Side-chain changes in a minibinder against an HxlR-type protein

The binder covers a mostly helical surface of its target, an HTH hxlR-type domain-containing protein from Bacillales. This surface brings together the start of the chain, part of a central helix and a long helical stretch nearer the end, and it mixes leucines, a valine and a tryptophan with histidines and charged residues.

Target sequence: MIGGKWSLLILCHLRKRTVRFCEFPKLIPGLTQKILTKHLRELENHGLVHRTVFPEIPPKVEYSLTDHGKSLGPVLDCLEQWGKDHLNRARSLNRCADNSAD

Starting binder, a helical minibinder of 90 residues: SEAELRRRVRRAIRVLAKLLSFHVRNAGGSRRTAKRLLRFFRRLAKKSPRGTLFITKVILEWLIEIADKRVPGDPEYQRIKREALEVLAN

The two are predicted to dock like this:
């Protein structure tokens, strides 16, 4: 599996603002640096994400959407809304099970 | 080749449409949102087929993860999943 949820979560954050590499684990709980690096490289290789290295000490690394990545904004908006609708319906179907929780 | 890439994109979007339709009927997704998504993808495929193929695969994998958790035994889903896995493998 490609791990598509990580790529989608990364893209969702990047459409809002430029993000530093070190910020991602705080923004996406459960995301390890190894997984993050893999997905950022894939997104960069597909022309969706741009990596900028600032020659500071220590170096600052930022990620942003390319023009192609920005064109996916409406897609990402639709997926976010679709996921909310999907979650709300699943929550309604599971209401009886949740009511028995301690 | 460019022609092969565009064929792969069209197949990937066709499988995406099947999986979205399944989700709308069986898991509470919005038909309006699914239609908007597919319309946008078809337009995007003409301008940037390689990038479209990648993001379609990402979305297929995400939708598979959701359906695997919610309806793993559904025969219609399993048929669509096989098609999606073929897209993901190529």
């Amino acid at each position: 599996m490609i791990g598509g949820k990580w790529s989608l979560l990364i893209l969702c954050h990047l459409r809002k603002r430029t993000v530093r590499f070190c910020e991602f684990p705080k923004l996406i709980p459960g995301l390890t640096q190894k997984i993050l690096t893999k997905h950022l490289r894939e997104l960069e290789n597909h022309g969706l994400v741009h990596r900028t290295v600032f020659p500071e000490i220590p170096p600052k690394v930022e990620y942003s959407l390319t023009d192609h990545g920005k064109s996916l904004g409406p897609v990402l908006d639709c997926l976010e809304q679709w996921g909310k609708d999907h979650l709300n319906r699943a929550r309604s179907l599971n209401r009886c099970a949740d009511n028995s929780a301690d | 080749s460019e022609a092969e890439l565009r064929r792969r994109v069209r197949r990937a979007i066709r499988v995406l449409a099947k999986l979205l339709s399944f989700h709308v009927r069986n898991a509470g997704g919005s038909r309006r949102t699914a239609k908007r998504l597919l319309r946008f993808f078809r337009r995007l495929a003409k301008k940037s087929p390689r990038g479209t193929l990648f993001i379609t695969k990402v979305i297929l994998e995400w939708l598979i993860e959701i359906a695997d958790k919610r309806v793993p035994g559904d025969p219609e889903y399993q048929r669509i999943k096989r098609e999606a896995l073929e897209v993901l493998a190529n």

Every structure and every effect on binding described here comes from computation, not measurement. Each trial ranks a variant against the parent, meaning the best design up to that point.

Problem 1. R36, in the binder's second helix, rests against target C78. Is the R36->I variant predicted to bind more tightly than the parent?

Solution. No, about as tightly, and the parent stays. I36 also meets C78, which suggests that this contact needs only a stretch of hydrocarbon, something both side chains offer.

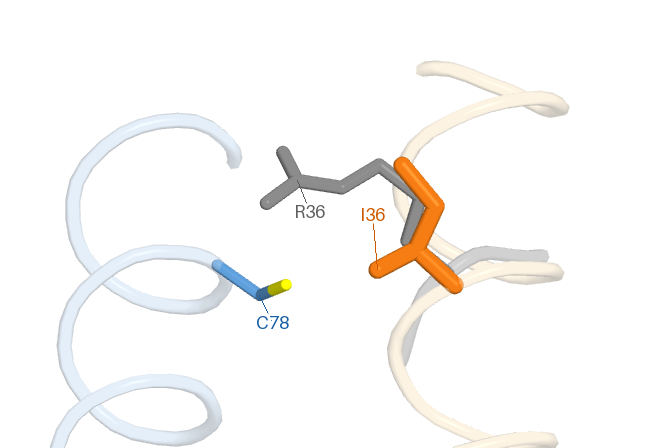
R36->I beside target C78, with the old side chain in gray, the new one in orange and target residues in blue. Throughout, dashed lines are the polar contacts of just the one model drawn; the text goes by what most predictions agree on, which may be fewer bonds.

Problem 2. I64, in the binder's third helix, touches target M1. Would swapping the parent for the I64->L variant improve predicted binding?

Solution. No, it is a lateral move and is not kept. L64 has no lasting contact with the target, and binder E61 stops packing against target G4. The contact between I64 and the tip of the target chain seems to be worth little.

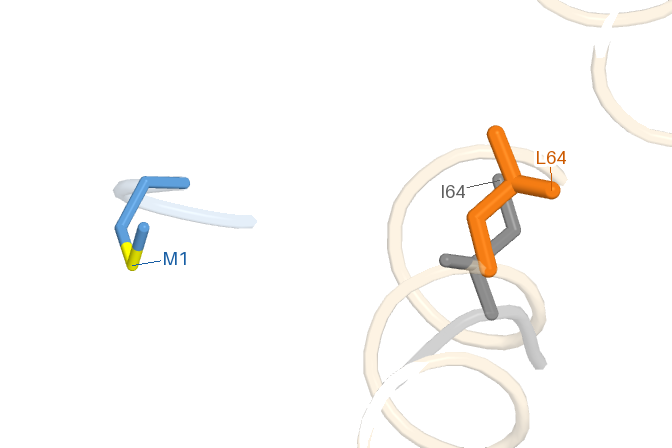
I64->L beside target M1.

Problem 3. V58, in the binder's third helix, lies against target G4, S7 and L8. Is the V58->K variant expected to be a poorer binder than the parent?

Solution. No, it is predicted to be a far better binder, and it becomes the parent. K58 keeps those contacts and adds a salt bridge to target E42. Elsewhere, the backbone of binder G28 gains a hydrogen bond to target H86, and binder I55 meets target L8. Lysine probably suits this site because its hydrocarbon stem replaces valine's packing while its charged tip reaches an acid.

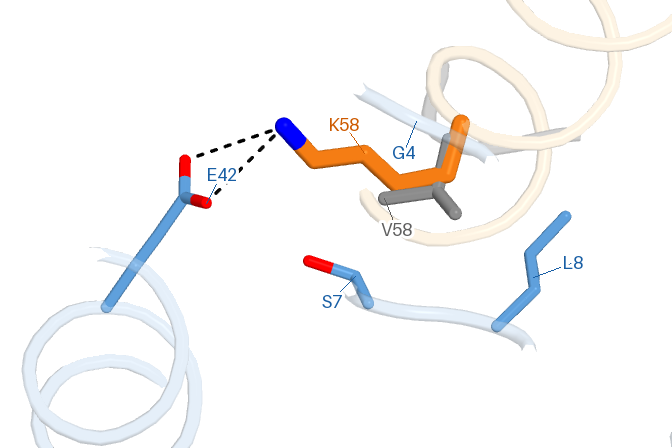
V58->K among target G4, S7, L8 and E42.

Problem 4. L85, in the binder's fourth helix, makes no consistent contact with the target. Which direction does computed binding move with L85->M?

Solution. Nowhere; it stays about flat, so L85 remains. M85 only grazes target M1, apparently too lightly to matter.

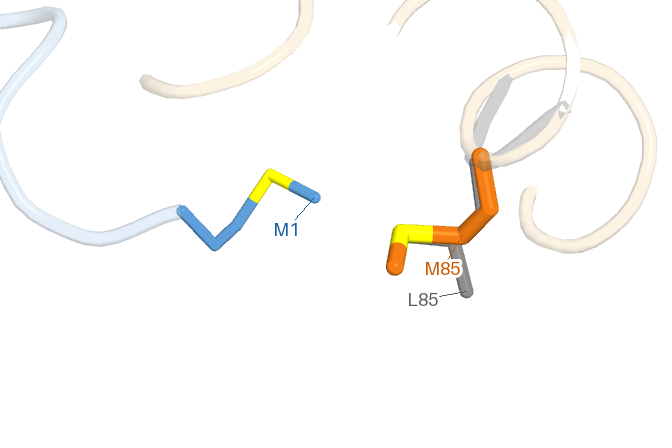
L85->M near target M1.

Problem 5. T33, in the binder's second helix, touches target C78, Q81 and W82 and hydrogen-bonds to D85. After T33->L, is the binder predicted to bind more or less avidly?

Solution. Apparently neither, and the parent stands. L33 lies against the same residues but cannot form the hydrogen bond, while binder S30 and R36 lose touch with target D85 and C78, respectively. The larger nonpolar surface may roughly repay these losses.

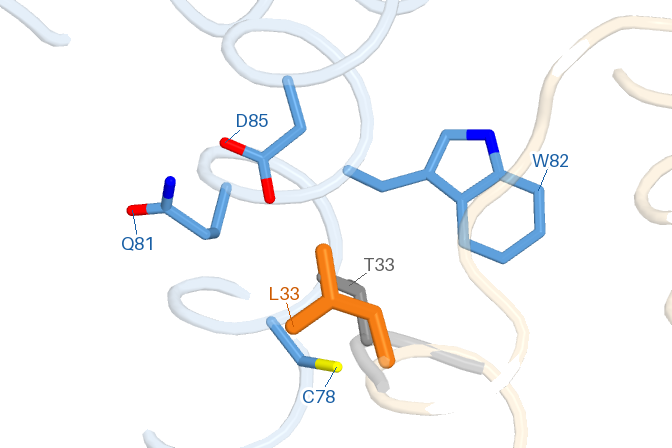
T33->L among target C78, Q81, W82 and D85.

Problem 6. L20, in the binder's first helix, leans on target W82. Say whether L20->H hurts or helps modelled binding.

Solution. It hurts, and L20 is retained. H20 still meets W82, and binder I66 joins it, but binder V24 and T33 lose that ring and binder S30 loses target D85. A flat, polar histidine probably fits less well than leucine in the nonpolar cluster around the tryptophan.

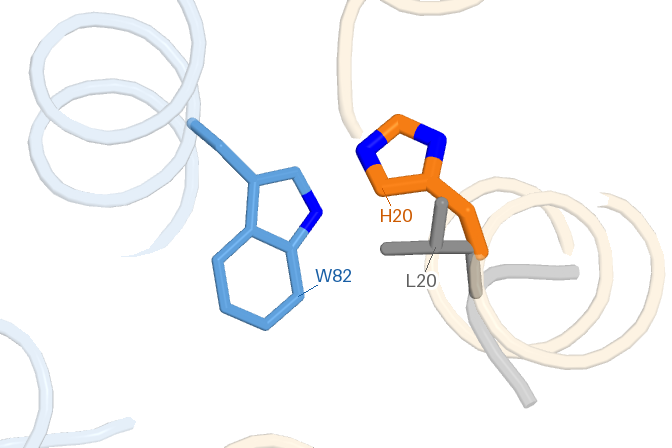
L20->H beside target W82.

Problem 7. G51, in the binder's third helix, only brushes target H68. Is the G51->I variant predicted to bind more tightly than the parent?

Solution. Yes, more tightly, and I51 is carried forward. It nestles against target L48, H68 and L72, although binder I55 loses target L8. Isoleucine likely fills a largely nonpolar space that glycine leaves empty, and replacing glycine may also steady the helix.

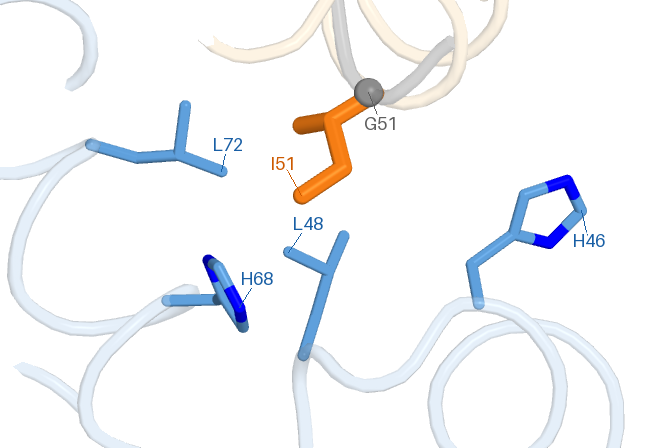
G51->I among target H46, L48, H68 and L72.

Problem 8. A27, in the binder's first helix, makes faint contact with target H86. Would swapping the parent for the A27->L variant improve predicted binding?

Solution. No, it is a sideways step, and A27 stays. L27 merely skims target H86 and R89, and binder R70 loses its hydrogen bond to H86. The extra bulk seems to find no pocket on this polar edge.

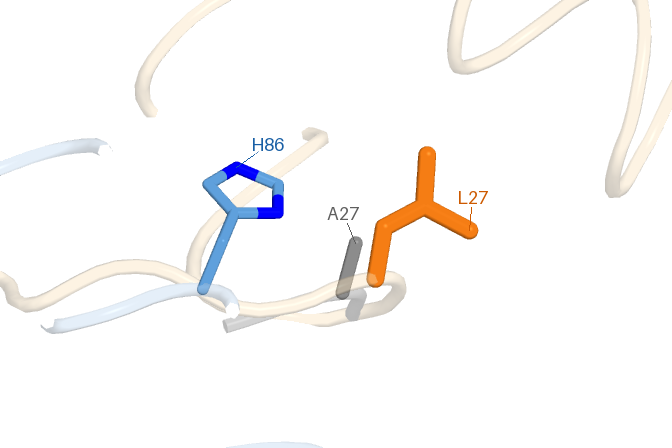
A27->L beside target H86.

Problem 9. L88, in the binder's fourth helix, has no regular partner on the target. Is the L88->I variant expected to be a poorer binder than the parent?

Solution. No, it is predicted to be about equivalent, and the parent is unchanged. I88 does not engage the target either. Binder A34 loses target W82 and binder W62 loses target G83, without evident cost.

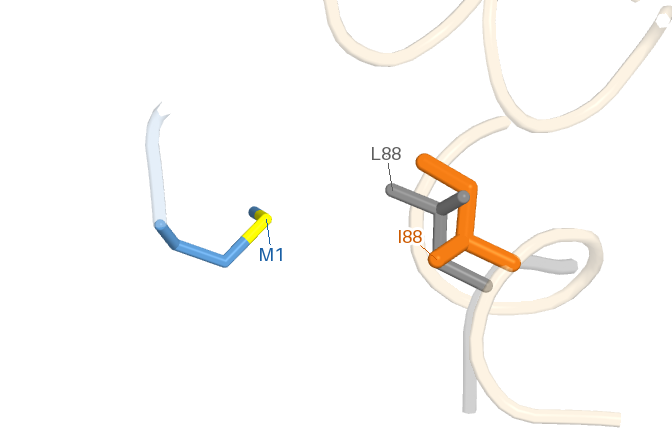
L88->I, shown with target M1.

Problem 10. F40, in the binder's second helix, covers target P74 and C78. Which direction does computed binding move with F40->A?

Solution. It stays essentially level, so the parent stands. A40 touches target P74 and V75, while binder T33 loses target C78 and binder W62 loses target G83. Since a methyl group does about as well, the aromatic ring appears to add little here.

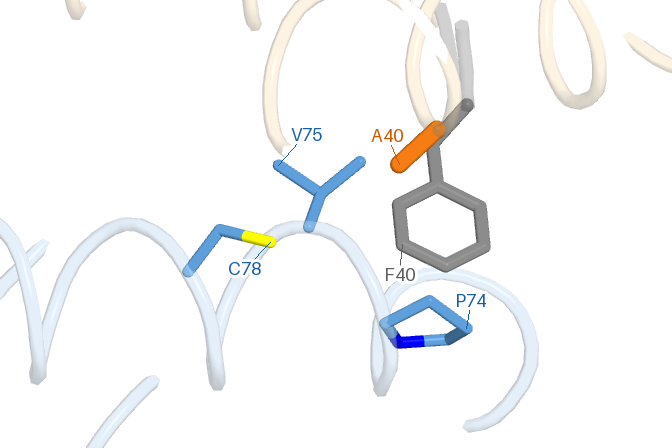
F40->A beside target P74, V75 and C78.

Problem 11. S48, in the loop between the binder's second and third helices, grazes target H68. After S48->N, is the binder predicted to bind more or less avidly?

Solution. Apparently neither; modelled binding looks unchanged, and S48 stays. N48 touches H68 just as lightly, so the exchange of small polar residues probably leaves this margin much as it was.

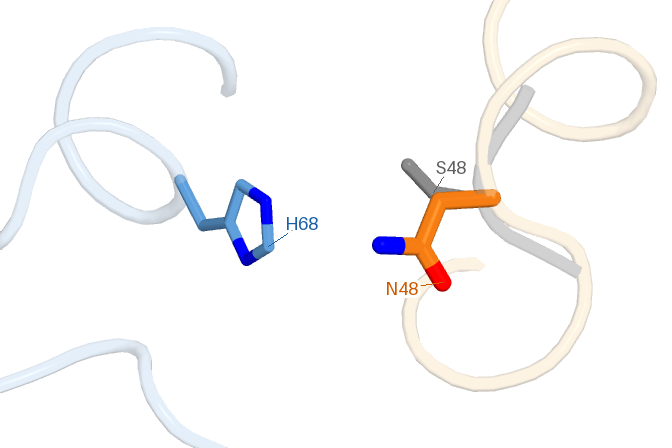
S48->N near target H68.

Problem 12. V24, in the binder's first helix, touches target W82. In its third helix, F54 sits against target E42, L43, H46 and L48, while E61 rests on target G4 and hydrogen-bonds to its backbone. Say whether V24->K + F54->S + E61->Y hurts or helps modelled binding.

Solution. It hurts greatly, and none of the changes is kept. K24 hardly reaches W82, S54 retains only a faint touch on H46, and Y61 meets target M1 in place of G4. Binder T33 loses its hydrogen bond to target D85, binder I51 loses target L72, and binder F40 shifts from target C78 to V75. Weakening several parts of the interface together probably explains the large drop, but the blame cannot be divided among the changes.

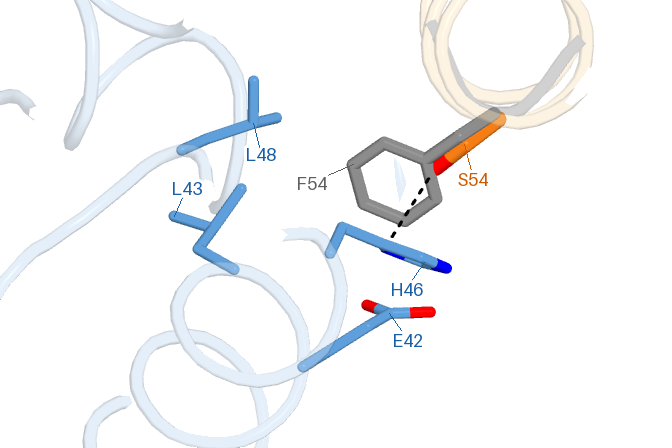
F54->S among target E42, L43, H46 and L48.

Problem 13. Binder E61, in the third helix, lies against target G4 and hydrogen-bonds to its backbone. Is the E61->F variant predicted to bind more tightly than the parent?

Solution. No, less tightly, so E61 remains. F61 only brushes G4. Binder A34 loses target W82, binder W62 loses target K5, and binder F40 trades target C78 for V75. A carboxylate can accept hydrogen bonds from exposed backbone amides at the start of a helix, and losing that interaction is the likely cost. Tyrosine also fails to make this bond in the preceding trial.

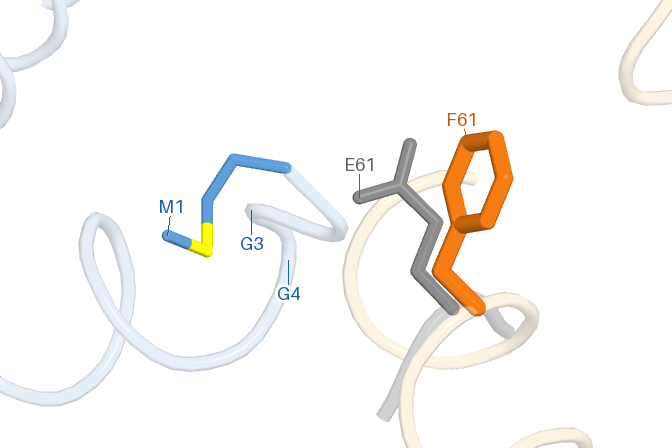
E61->F near target M1, G3 and G4.

Problem 14. In the binder, L44 in the second helix skims target L72, I51 in the third rests against target L48, H68 and L72, and L85 in the fourth has no lasting target contact. Would swapping the parent for the L44->F + I51->F + L85->A variant improve predicted binding?

Solution. No, it is a setback, and the parent stays. F44 settles against L72, F51 keeps L48 and H68 but loses L72, and A85 remains unengaged. The backbone of binder A27 gains a hydrogen bond to target H86. The new rings may crowd each other, or alanine may loosen the binder's own fold, but the contacts do not identify a cause.

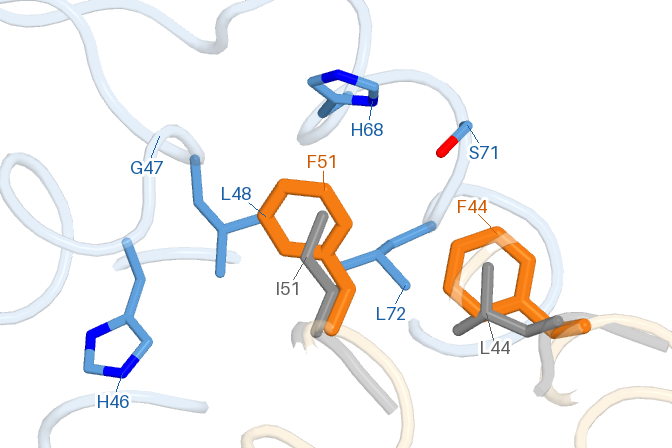
L44->F + I51->F near target L48, H68, S71 and L72.

Problem 15. In the binder's second helix, F40 touches target P74 and C78, and F41 touches target V75. Binder L88, in the fourth helix, has no consistent target contact. Is the F40->A + F41->L + L88->I variant expected to be a poorer binder than the parent?

Solution. No, it is predicted to be a better binder, and all three changes are carried forward. A40 meets P74 and V75, L41 keeps V75, and I88 stays unengaged. Binder L44, I55 and W62 gain contacts with target S71, L8 and L79, respectively, while binder T33 loses target C78. Smaller side chains may let the helices seat more closely. F40->A and L88->I each make little difference alone, but F41->L is not tried by itself, so the gain could come from that change or from the combination.

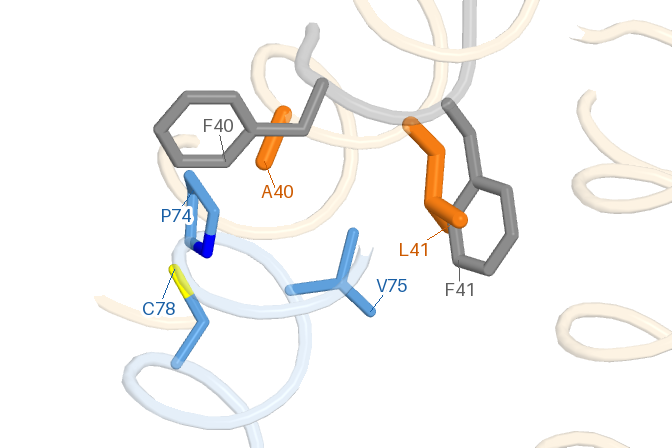
F40->A + F41->L beside target P74, V75 and C78.

Problem 16. H23, in the binder's first helix, lies against target W82 and H86 and hydrogen-bonds to the latter. After H23->Q, is the binder predicted to bind more or less avidly?

Solution. Neither, it seems, and H23 is retained. Q23 keeps W82 but gives up H86, while binder W62 loses target G83 and binder L63 loses target W82. The histidine's hydrogen bond appears dispensable, perhaps because water can take its place.

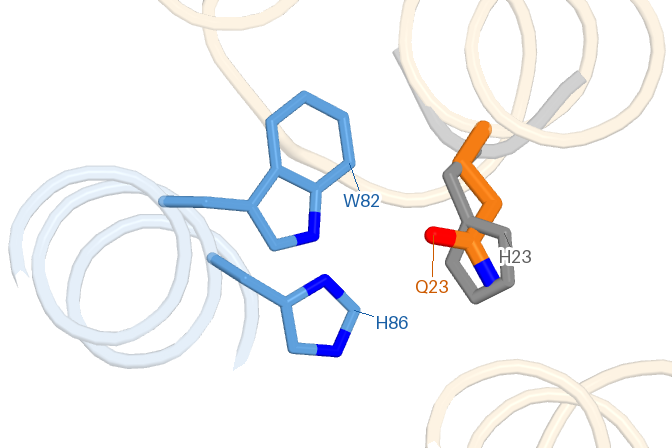
H23->Q beside target W82 and H86.

Problem 17. F54, in the binder's third helix, sits against target E42, L43, H46 and L48. Say whether F54->Y hurts or helps modelled binding.

Solution. Neither, so F54 stays. Y54 preserves the same packing and adds a hydrogen bond to E42. That bond may only repay the cost of stripping water from the hydroxyl and the acid.

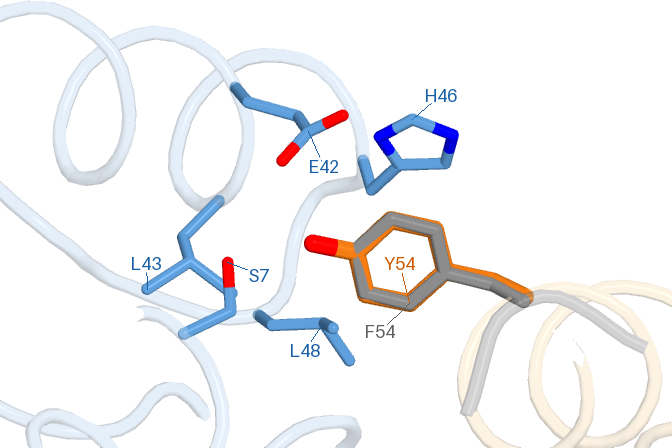
F54->Y among target S7, E42, L43, H46 and L48.

Problem 18. N26, in the binder's first helix, makes no sustained contact with the target. Is the N26->D variant predicted to bind more tightly than the parent?

Solution. No, about as tightly, and the change is not kept. D26 finds no steady partner, which likely explains why its charge brings no gain. Binder E61 loses target I2 and binder W62 loses target G83, with no clear effect.

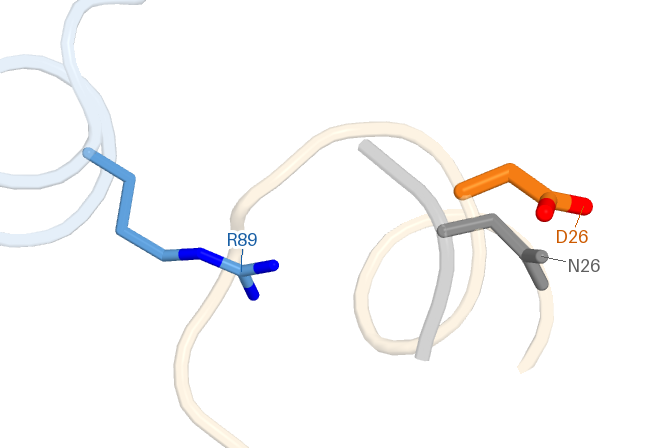
N26->D, shown with target R89.

The best design overall comes from trial 15 and carries F40->A + F41->L + G51->I + V58->K + L88->I. It is predicted to bind far better than the start, and its interface is modelled with confidence.

Final sequence: SEAELRRRVRRAIRVLAKLLSFHVRNAGGSRRTAKRLLRALRRLAKKSPRITLFITKKILEWLIEIADKRVPGDPEYQRIKREALEVIAN

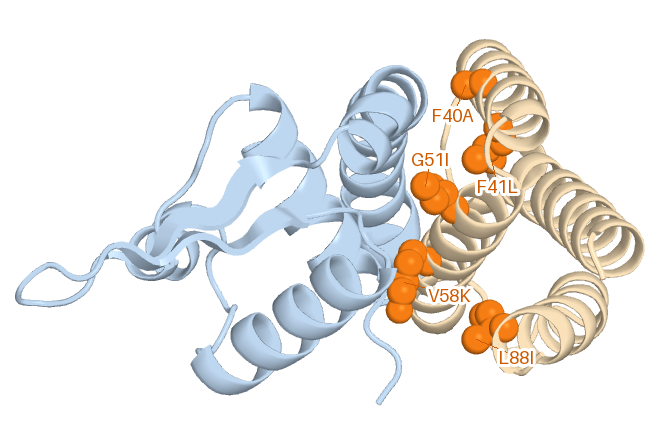
The whole final complex, with the target in pale blue, the binder in pale orange and the side chains that differ from the start as orange spheres.

The predictions favor a binder whose third helix combines nonpolar packing with well-placed charges. The clearest preferences are lysine at binder position 58, lying along target G4, S7 and L8 and pairing with E42, and isoleucine at 51, filling the space by target L48, H68 and L72. They also favor keeping glutamate at 61 to bond with the target backbone at G3 and G4. At 54, phenylalanine and tyrosine serve about equally against target L43, H46 and L48.

On the binder's other helices, the predictions favor leucine at 20, in the cluster around target W82 that includes binder V24, W62 and L63. They also favor alanine at 40 and leucine at 41 facing target V75, as a set with isoleucine at 88. The single changes tried at binder positions 23, 26, 27, 33, 36, 48, 64 and 85 matter little. The predictions argue against histidine at 20 and an aromatic ring at 61. They also disfavor V24->K + F54->S + E61->Y and L44->F + I51->F + L85->A, though each of these is judged only as a group.